Side-chain swaps in a minibinder against an MSBL1 antitoxin

The target is an antitoxin from candidate division MSBL1, or possibly one domain of it.

Target sequence: MSETVERGGEIRKDPNICDGAPVVEGTRTRVLDIVIAFEHEGLSPDEIVDRYPQLDLGDVHSALSYYYKNVEEIKEALRKKDELWAEK

Starting minibinder sequence: SNLSEKEQKKKDQKLQEKQVNIILKLEKEGKVDEAEKEAKKVLDKIKDKDIRKAAKLYVKSVQYLKKKLQ

Predicted starting complex, target first:
């Protein structure tokens, strides 16, 4: 079975998916969700794939690559989420 | 002078972009050990705290990929 994804899915922005937030292509999983799982929940890559069974390790890596290339965008997304959380 | 703070950030961003592209190519070629070394160089050279945070997660992800490729 040649299930080997050449790469993890690309990161895509689609206005109809999560208000245009960057997601793993073909899924509704945001880059932000993956970053939060690492930074706030301390999950390993395997634990993230377990939580998001539509993803493989390549997808998780692609999300972190997007984050690393787009630090300011993702930082702002985190700030907005923290702001909403503080307001309850 | 912290006049250079915006200039330092821009410099860090350019270095970060180049390193990410190098790292991704190394990973595609199966050179995971080299990819990890390149990612760690960013941590030594980048002063921007937000870029360093993203780089640390990237390094952790690479280290995990290395375990799976054994």
């Amino acid at each position: 079975m040649s299930e080997t994804v050449e790469r993890g899915g690309e990161i895509r922005k689609d206005p109809n998916i999560c208000d245009g937030a960057p997601v793993v292509e073909g899924t509704r999983t945001r880059v932000l969700d993956i970053v939060i799982a690492f930074e706030h929940e301390g999950l390993s890559p395997d634990e993230i794939v377990d939580r998001y069974p539509q993803l493989d390790l390549g997808d998780v890596h692609s999300a972190l690559s997007y984050y690393y290339k787009n630090v300011e965008e993702i930082k702002e997304a985190l700030r907005k989420k923290d702001e909403l959380w503080a307001e309850k | 002078s912290n006049l250079s703070e915006k200039e330092q950030k821009k410099k860090d961003q350019k270095l970060q972009e180049k390193q990410v592209n190098i790292i991704l190519k190394l990973e595609k070629e199966g050179k995971v050990d080299e990819a990890e070394k390149e990612a760690k160089k960013v941590l030594d050279k980048i002063k921007d705290k937000d870029i360093r945070k993203a780089a640390k997660l990237y390094v952790k992800s690479v280290q995990y990929l290395k375990k799976k490729l054994q």

None of these binders was made or assayed, so all structures and effects on binding are predictions.

The first trial makes the swap Y64I in the binder's third helix, where the tyrosine rests against target P45, D46 and L57 and forms a hydrogen bond with D46. Predicted affinity decreases sharply, and the starting design stays. The variant cannot be placed on the target with confidence. Isoleucine is hydrophobic but short and branched, so it probably cannot cover the surface that the broad ring reaches.

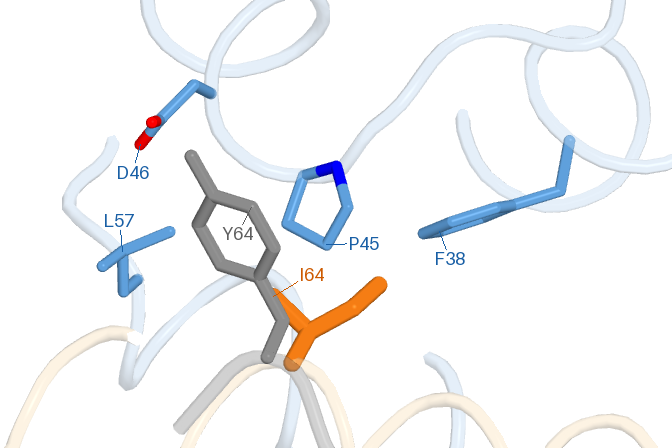
Y64I is laid onto the earlier pose near target F38, P45, D46 and L57, with the old side chain gray, the new one orange and target residues blue. Each close-up shows one of several predicted models, with close polar atoms joined by dashes; the text counts only contacts that most of the models share.

The second trial is L24I+Y58L. Binder L24, in the first helix, only grazes target S65, while binder Y58, in the third, lies against target H61, S65 and Y68. Computed binding goes down steeply, and neither swap is kept. No reliable bound arrangement emerges. Losing the large ring at 58 may matter more, given its wider contacts, but the pair does not separate the two effects.

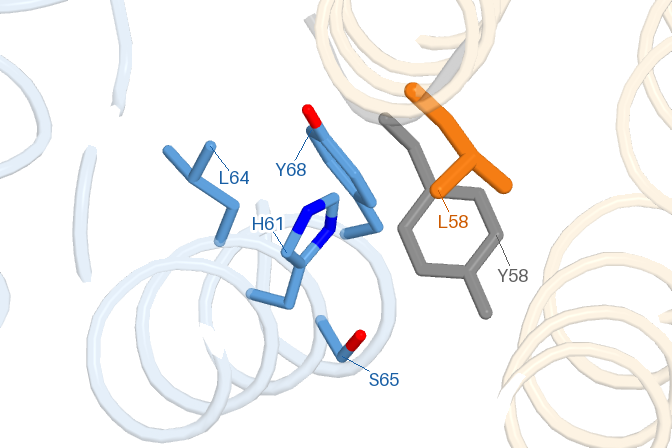
Y58L is shown with target H61, L64, S65 and Y68.

In K28R+A54M, the binder's lysine has no lasting contact with the target, whereas its alanine sits against target Y67 and Y68. The modelled interface deteriorates badly, and the pair is dropped. The binder's position becomes uncertain. An alanine lets a helix come very close to its partner, and methionine may be too long for that gap, although the arginine could also contribute.

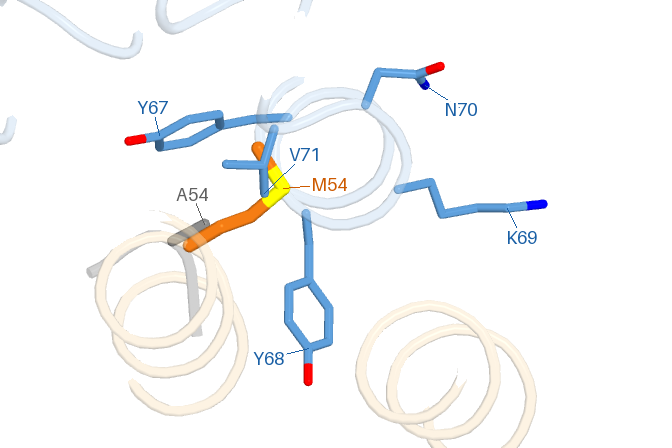
A54M is laid onto the earlier pose beside target Y67, Y68 and V71.

The fourth trial combines K53R+Y58L. Binder K53 brushes target E39 and Y67, and binder Y58 covers target H61, S65 and Y68. The pair is predicted to weaken binding greatly, so the starting design remains the best design so far. There is no dependable complex to inspect. Since arginine preserves the positive charge, suspicion falls on the leucine, at least in these surroundings, but it has not been tried alone.

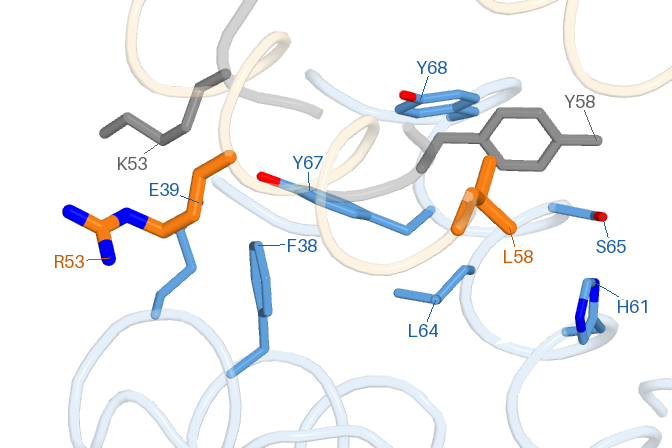
K53R+Y58L is shown with target E39, H61, S65, Y67 and Y68.

Next comes Q16L+I51V. Binder Q16 leans on target Y68 and hydrogen-bonds to its backbone, and binder I51 touches target V71. This variant is far inferior by the score and is set aside. It finds no convincing position on the target. Leucine's side chain cannot form the hydrogen bond, and valine has less reach than isoleucine, so either loss could be responsible.

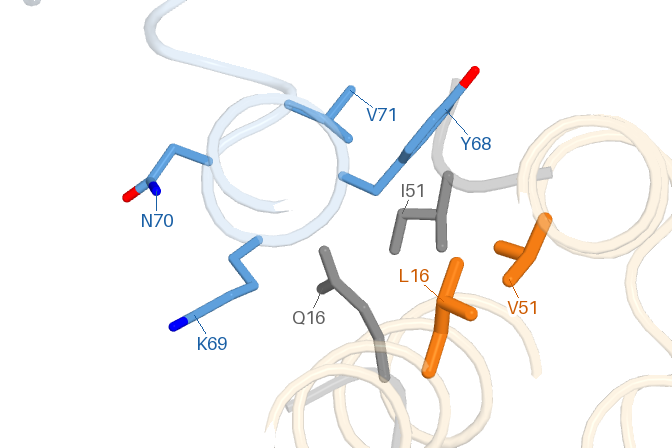
Q16L+I51V is shown with target Y68, K69, N70 and V71.

S61Y+Y64T alters neighbouring turns of the third helix. The binder's serine hydrogen-bonds to target H61, and its tyrosine lies on target P45, D46 and L57. Computed binding goes down by a wide margin, and both swaps are discarded. The binding geometry is left unresolved. Removing the ring at 64 was very costly in the first trial and may be explanation enough here, which leaves tyrosine at 61 unjudged.

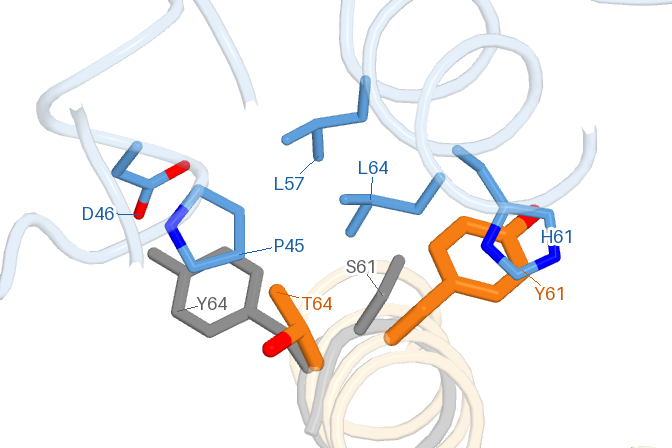
S61Y+Y64T is laid onto the earlier pose near target P45, D46, L57, H61 and L64.

The seventh trial, K53R+Y64W, replaces the binder lysine that skims target E39 and Y67 and the tyrosine that hydrogen-bonds to target D46. Predicted affinity is essentially unchanged, and the pair is not adopted. The arginine now rests on target E39, and the tryptophan meets target F38, P45, V60 and L64. The hydrogen bond to D46 is gone, which suggests that a large aromatic face matters more at binder position 64 than the hydroxyl does.

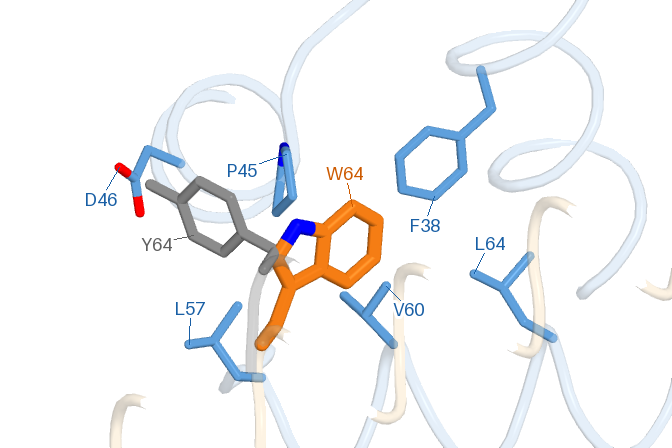
Y64W is shown with target F38, P45, D46, L57, V60 and L64.

K28N changes a lysine in the binder's first helix that has no steady partner on the target. Computed binding stays about level, so the lysine is retained. The asparagine forms a hydrogen bond with target R7. Such a bond may bring little because exposed polar groups already bond well to water.

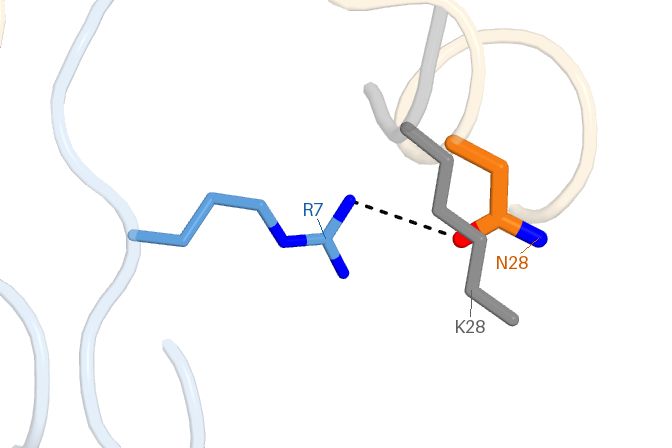
K28N is shown near target R7, with the old binder laid onto the new pose.

The ninth trial is E27Q, at a binder glutamate that lies against target H61 and hydrogen-bonds to it. The swap is predicted to weaken binding and is rejected. Glutamine keeps the same packing and the same hydrogen-bond partner, so the contacts do not explain the decline.

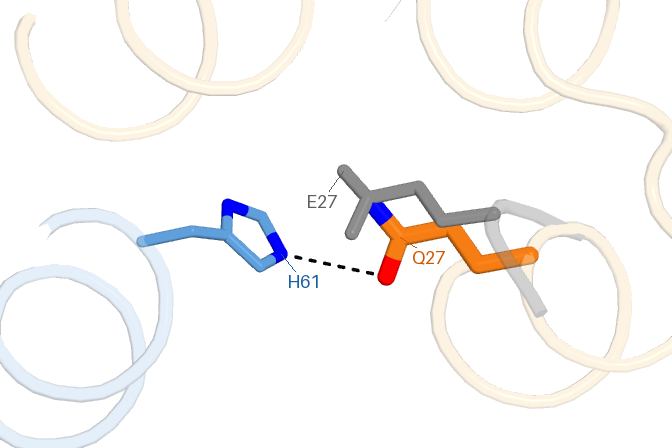
E27Q is shown beside target H61.

In K9D+A54L, binder K9 starts in a salt bridge with target E72, and binder A54 is tucked against target Y67 and Y68. The modelled interface deteriorates severely, and neither swap survives. No trustworthy placement remains. Aspartate would bring a negative charge toward the target's glutamate, while leucine could crowd the tyrosines, as suspected for methionine. Either or both may be at work.

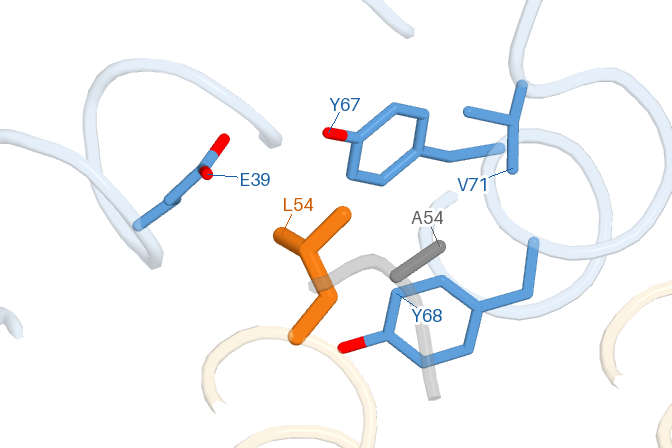
A54L is shown with target E39, Y67, Y68 and V71.

V20E+Y58N introduces polar side chains at binder V20, which touches target Y68 and K69, and binder Y58, which touches target H61, S65 and Y68. Predicted affinity decreases greatly, leaving the starting design in place. The complex is too uncertain to read. Both swaps remove nonpolar surface from around target Y68, and a plausible inference is that this ring needs hydrophobic cover.

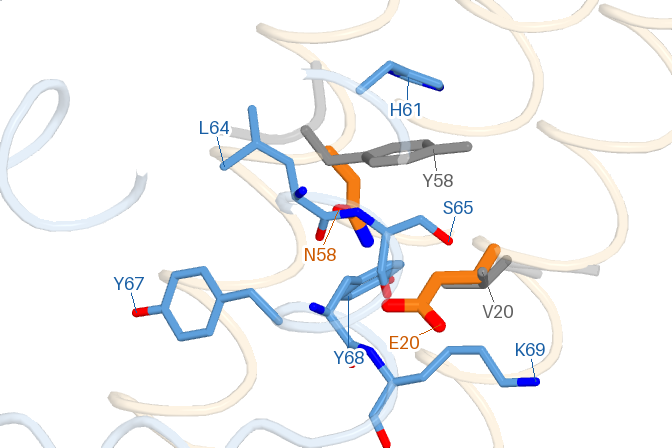
V20E+Y58N is laid onto the earlier pose near target H61, S65, Y68 and K69.

The twelfth trial is Y58L+Y64W, replacing the binder tyrosine on target H61, S65 and Y68 and the one on target P45, D46 and L57. The modelled interface improves, and this variant becomes the best design so far. The leucine touches target Y68, and the tryptophan lies on target P45 and L57. Elsewhere, binder Q13 gains hydrogen bonds to the backbone of target Y68 and K69, and binder E17 reaches K69, while binder V20, A54 and A55 lose contact with Y68.

Such scattered changes suggest that the binder settles into a somewhat different position. Y58L appeared earlier in heavily penalized pairs and Y64W in a neutral one, so their value seems to depend on their partners, and neither can take the credit alone.

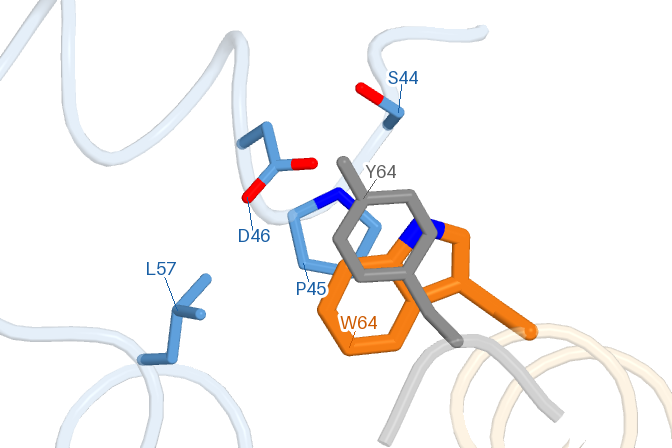
Y64W is shown with target S44, P45, D46 and L57.

S61H is made on this new background, where the binder's serine touches target F38 and hydrogen-bonds to target Y68. Computed binding goes up markedly, and the swap is carried forward. Histidine preserves those contacts and also packs against target H61 and L64. Binder A54, K60 and W64 gain contacts with target V71, F38 and S44, respectively, although binder K53 loses a salt bridge to target E39 and the backbone of binder L57 loses a hydrogen bond to target Y68. The likely advantage is that the imidazole ring fills space that serine leaves empty while still offering a polar partner to the target's tyrosine.

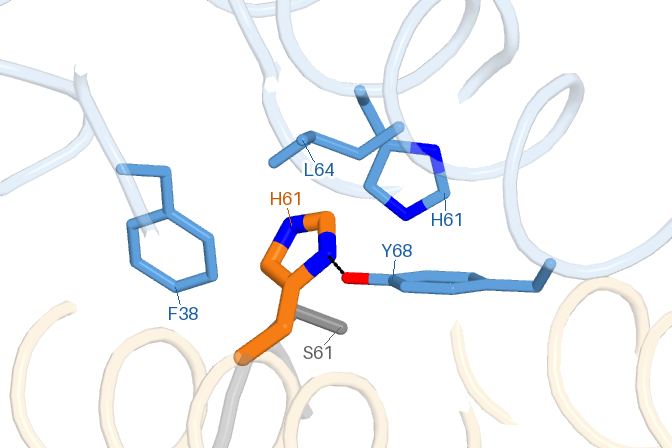
S61H is shown with target F38, H61, L64 and Y68.

The fourteenth trial is K53R+H61S. Binder K53 makes only glancing contact with target E39, and binder H61 sits among target F38, H61, L64 and Y68. By the score the variant is much inferior, and the histidine design stands. Arginine forms a salt bridge with target E39, but serine engages only target H61. Binder Q16, V20 and A54 come onto target Y68, while binder Q13 loses its hydrogen bonds to the backbone of target Y68 and V71. Given the preceding trial, the missing histidine is the probable cause, and the salt bridge does not make up for it.

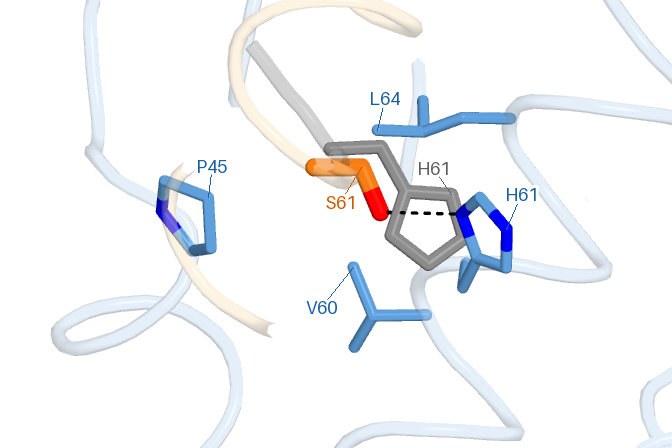
H61S is shown near target P45, V60, H61 and L64, with the old binder laid onto the new pose.

L24N+E27I changes the first helix, where binder L24 now rests on target H61 and S65, and binder E27 touches target V5 and hydrogen-bonds to target H61. Predicted affinity increases, and both swaps join the best design so far. Asparagine hydrogen-bonds to target H61 and S65, and isoleucine lies against V5. Binder V20 regains target Y68, and binder D48 is no longer close to the similarly charged target E72. The swaps may be complementary, with asparagine taking over the hydrogen bonding and isoleucine giving the valine a nonpolar neighbour, but neither is tried separately.

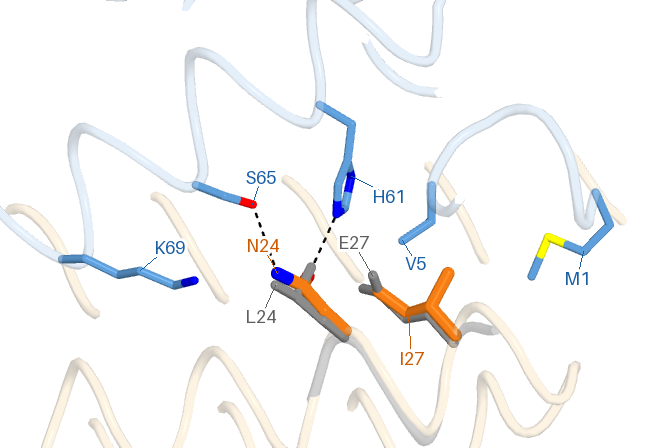
L24N+E27I is shown with target M1, V5, H61, S65 and K69.

In N21D+K49P, binder N21 hydrogen-bonds to target K69, while binder K49, at the start of the third helix, has no persistent contact. The modelled interface is about as good as before, and the pair is not kept. Aspartate makes a salt bridge with K69, and proline likewise finds no steady partner. The added attraction may be offset by the cost of stripping water from charged groups.

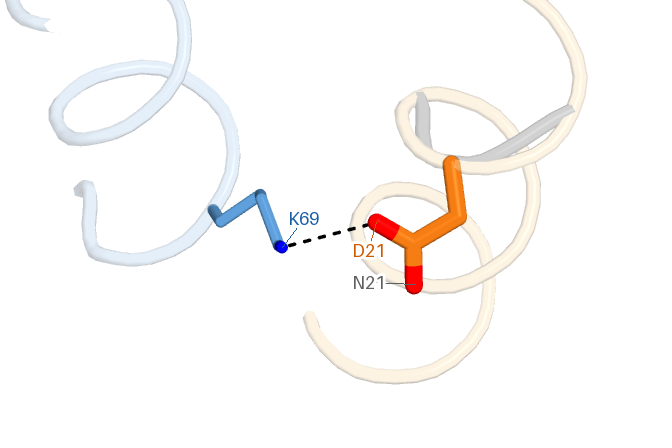
N21D is shown beside target K69.

The seventeenth trial is Q16F+L57E. Binder Q16 hydrogen-bonds to the backbone of target Y68, and binder L57 nestles among target F38, E39, Y67 and Y68. Computed binding goes down, and both swaps are dropped. Phenylalanine touches target Y68 and V71 but gives up the hydrogen bond, and binder Q13 stops packing against target K69. Glutamate loses the aromatic neighbours and lies close to target E39. Charge repulsion and lost hydrophobic packing are likely costs, though the phenylalanine may share the blame.

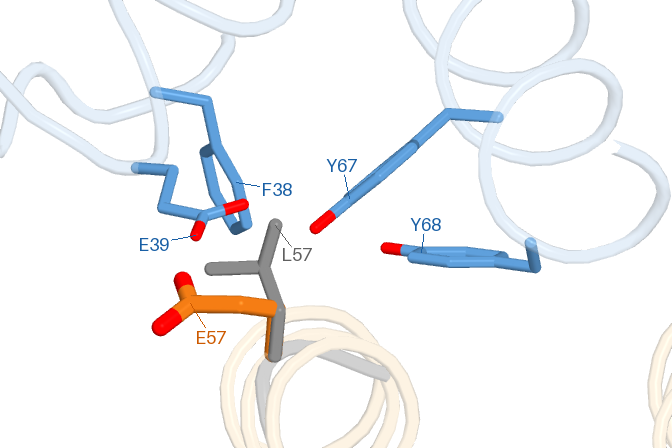
L57E is shown with target F38, E39, Y67 and Y68.

K28N+K68Y replaces two binder lysines: K28, now against target E6, and K68, in a salt bridge with target D46. Predicted affinity holds roughly steady, and the lysines stay. The asparagine residue hydrogen-bonds to target S2 and E6, and the tyrosine settles on target L57. The new interactions appear to be worth about as much as those they displace.

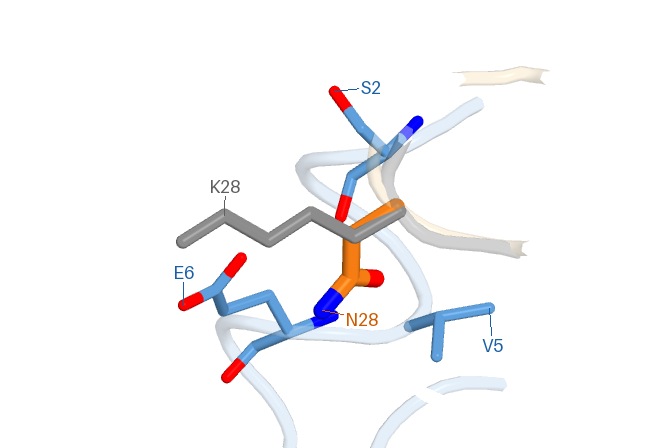
K28N is shown with target S2, V5 and E6.

N24Y replaces the binder asparagine that hydrogen-bonds to target H61 and S65. The variant is comparable by the score, so asparagine is retained. Tyrosine packs against both residues and hydrogen-bonds to the backbone of target H61, while binder K60 gains a hydrogen bond to the backbone of target F38. Position 24 apparently has room for hydrogen-bonding side chains of quite different sizes.

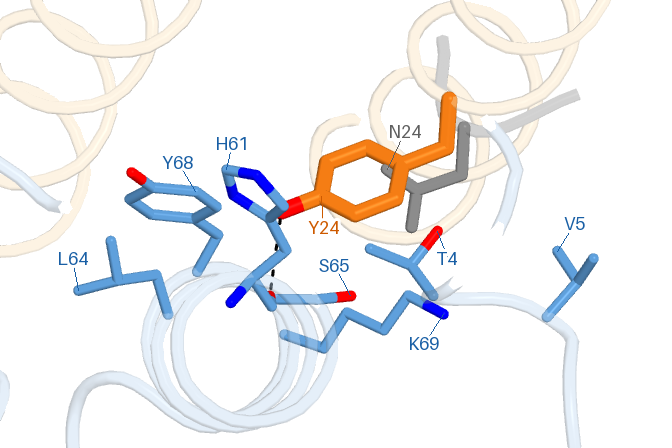
N24Y is shown with target V5, H61, L64, S65 and Y68.

The best design overall carries L24N+E27I+Y58L+S61H+Y64W. Its predicted binding is far stronger than that of the starting design, and its interface is modelled with confidence.

Final sequence: SNLSEKEQKKKDQKLQEKQVNIINKLIKEGKVDEAEKEAKKVLDKIKDKDIRKAAKLLVKHVQWLKKKLQ

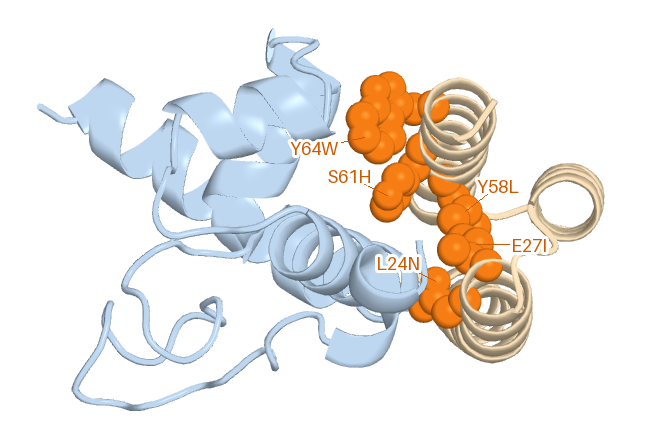
The whole final complex is shown with the target pale blue, the binder pale orange and the side chains that differ from the start as orange spheres.

The predictions favor a binder whose third helix fits closely against the target's aromatic surface of F38, Y67 and Y68. The clearest preference is for histidine at binder position 61, where it both packs and hydrogen-bonds. Position 64 calls for a large aromatic ring against target P45, with tryptophan favored alongside leucine at 58. Paired swaps suggest, less firmly, keeping a small residue at 54 and hydrophobic residues at 20, 51 and 57.

Along the first helix, the favored design uses glutamines at 13 and 16 to bond to the target backbone around Y68, and a hydrogen-bonding residue at 24 facing target H61 together with isoleucine at 27 against target V5. It also keeps salt bridges from binder K9 and D50 to target E72 and K75.

The predictions argue against short branched residues at 64 and, more tentatively, against bulk at 54, polar replacements at 20 and 58, and acidic residues facing target E39 or E72. Variants that add hydrogen bonds or a salt bridge at binder positions 28 or 21 bring no clear gain in computed binding.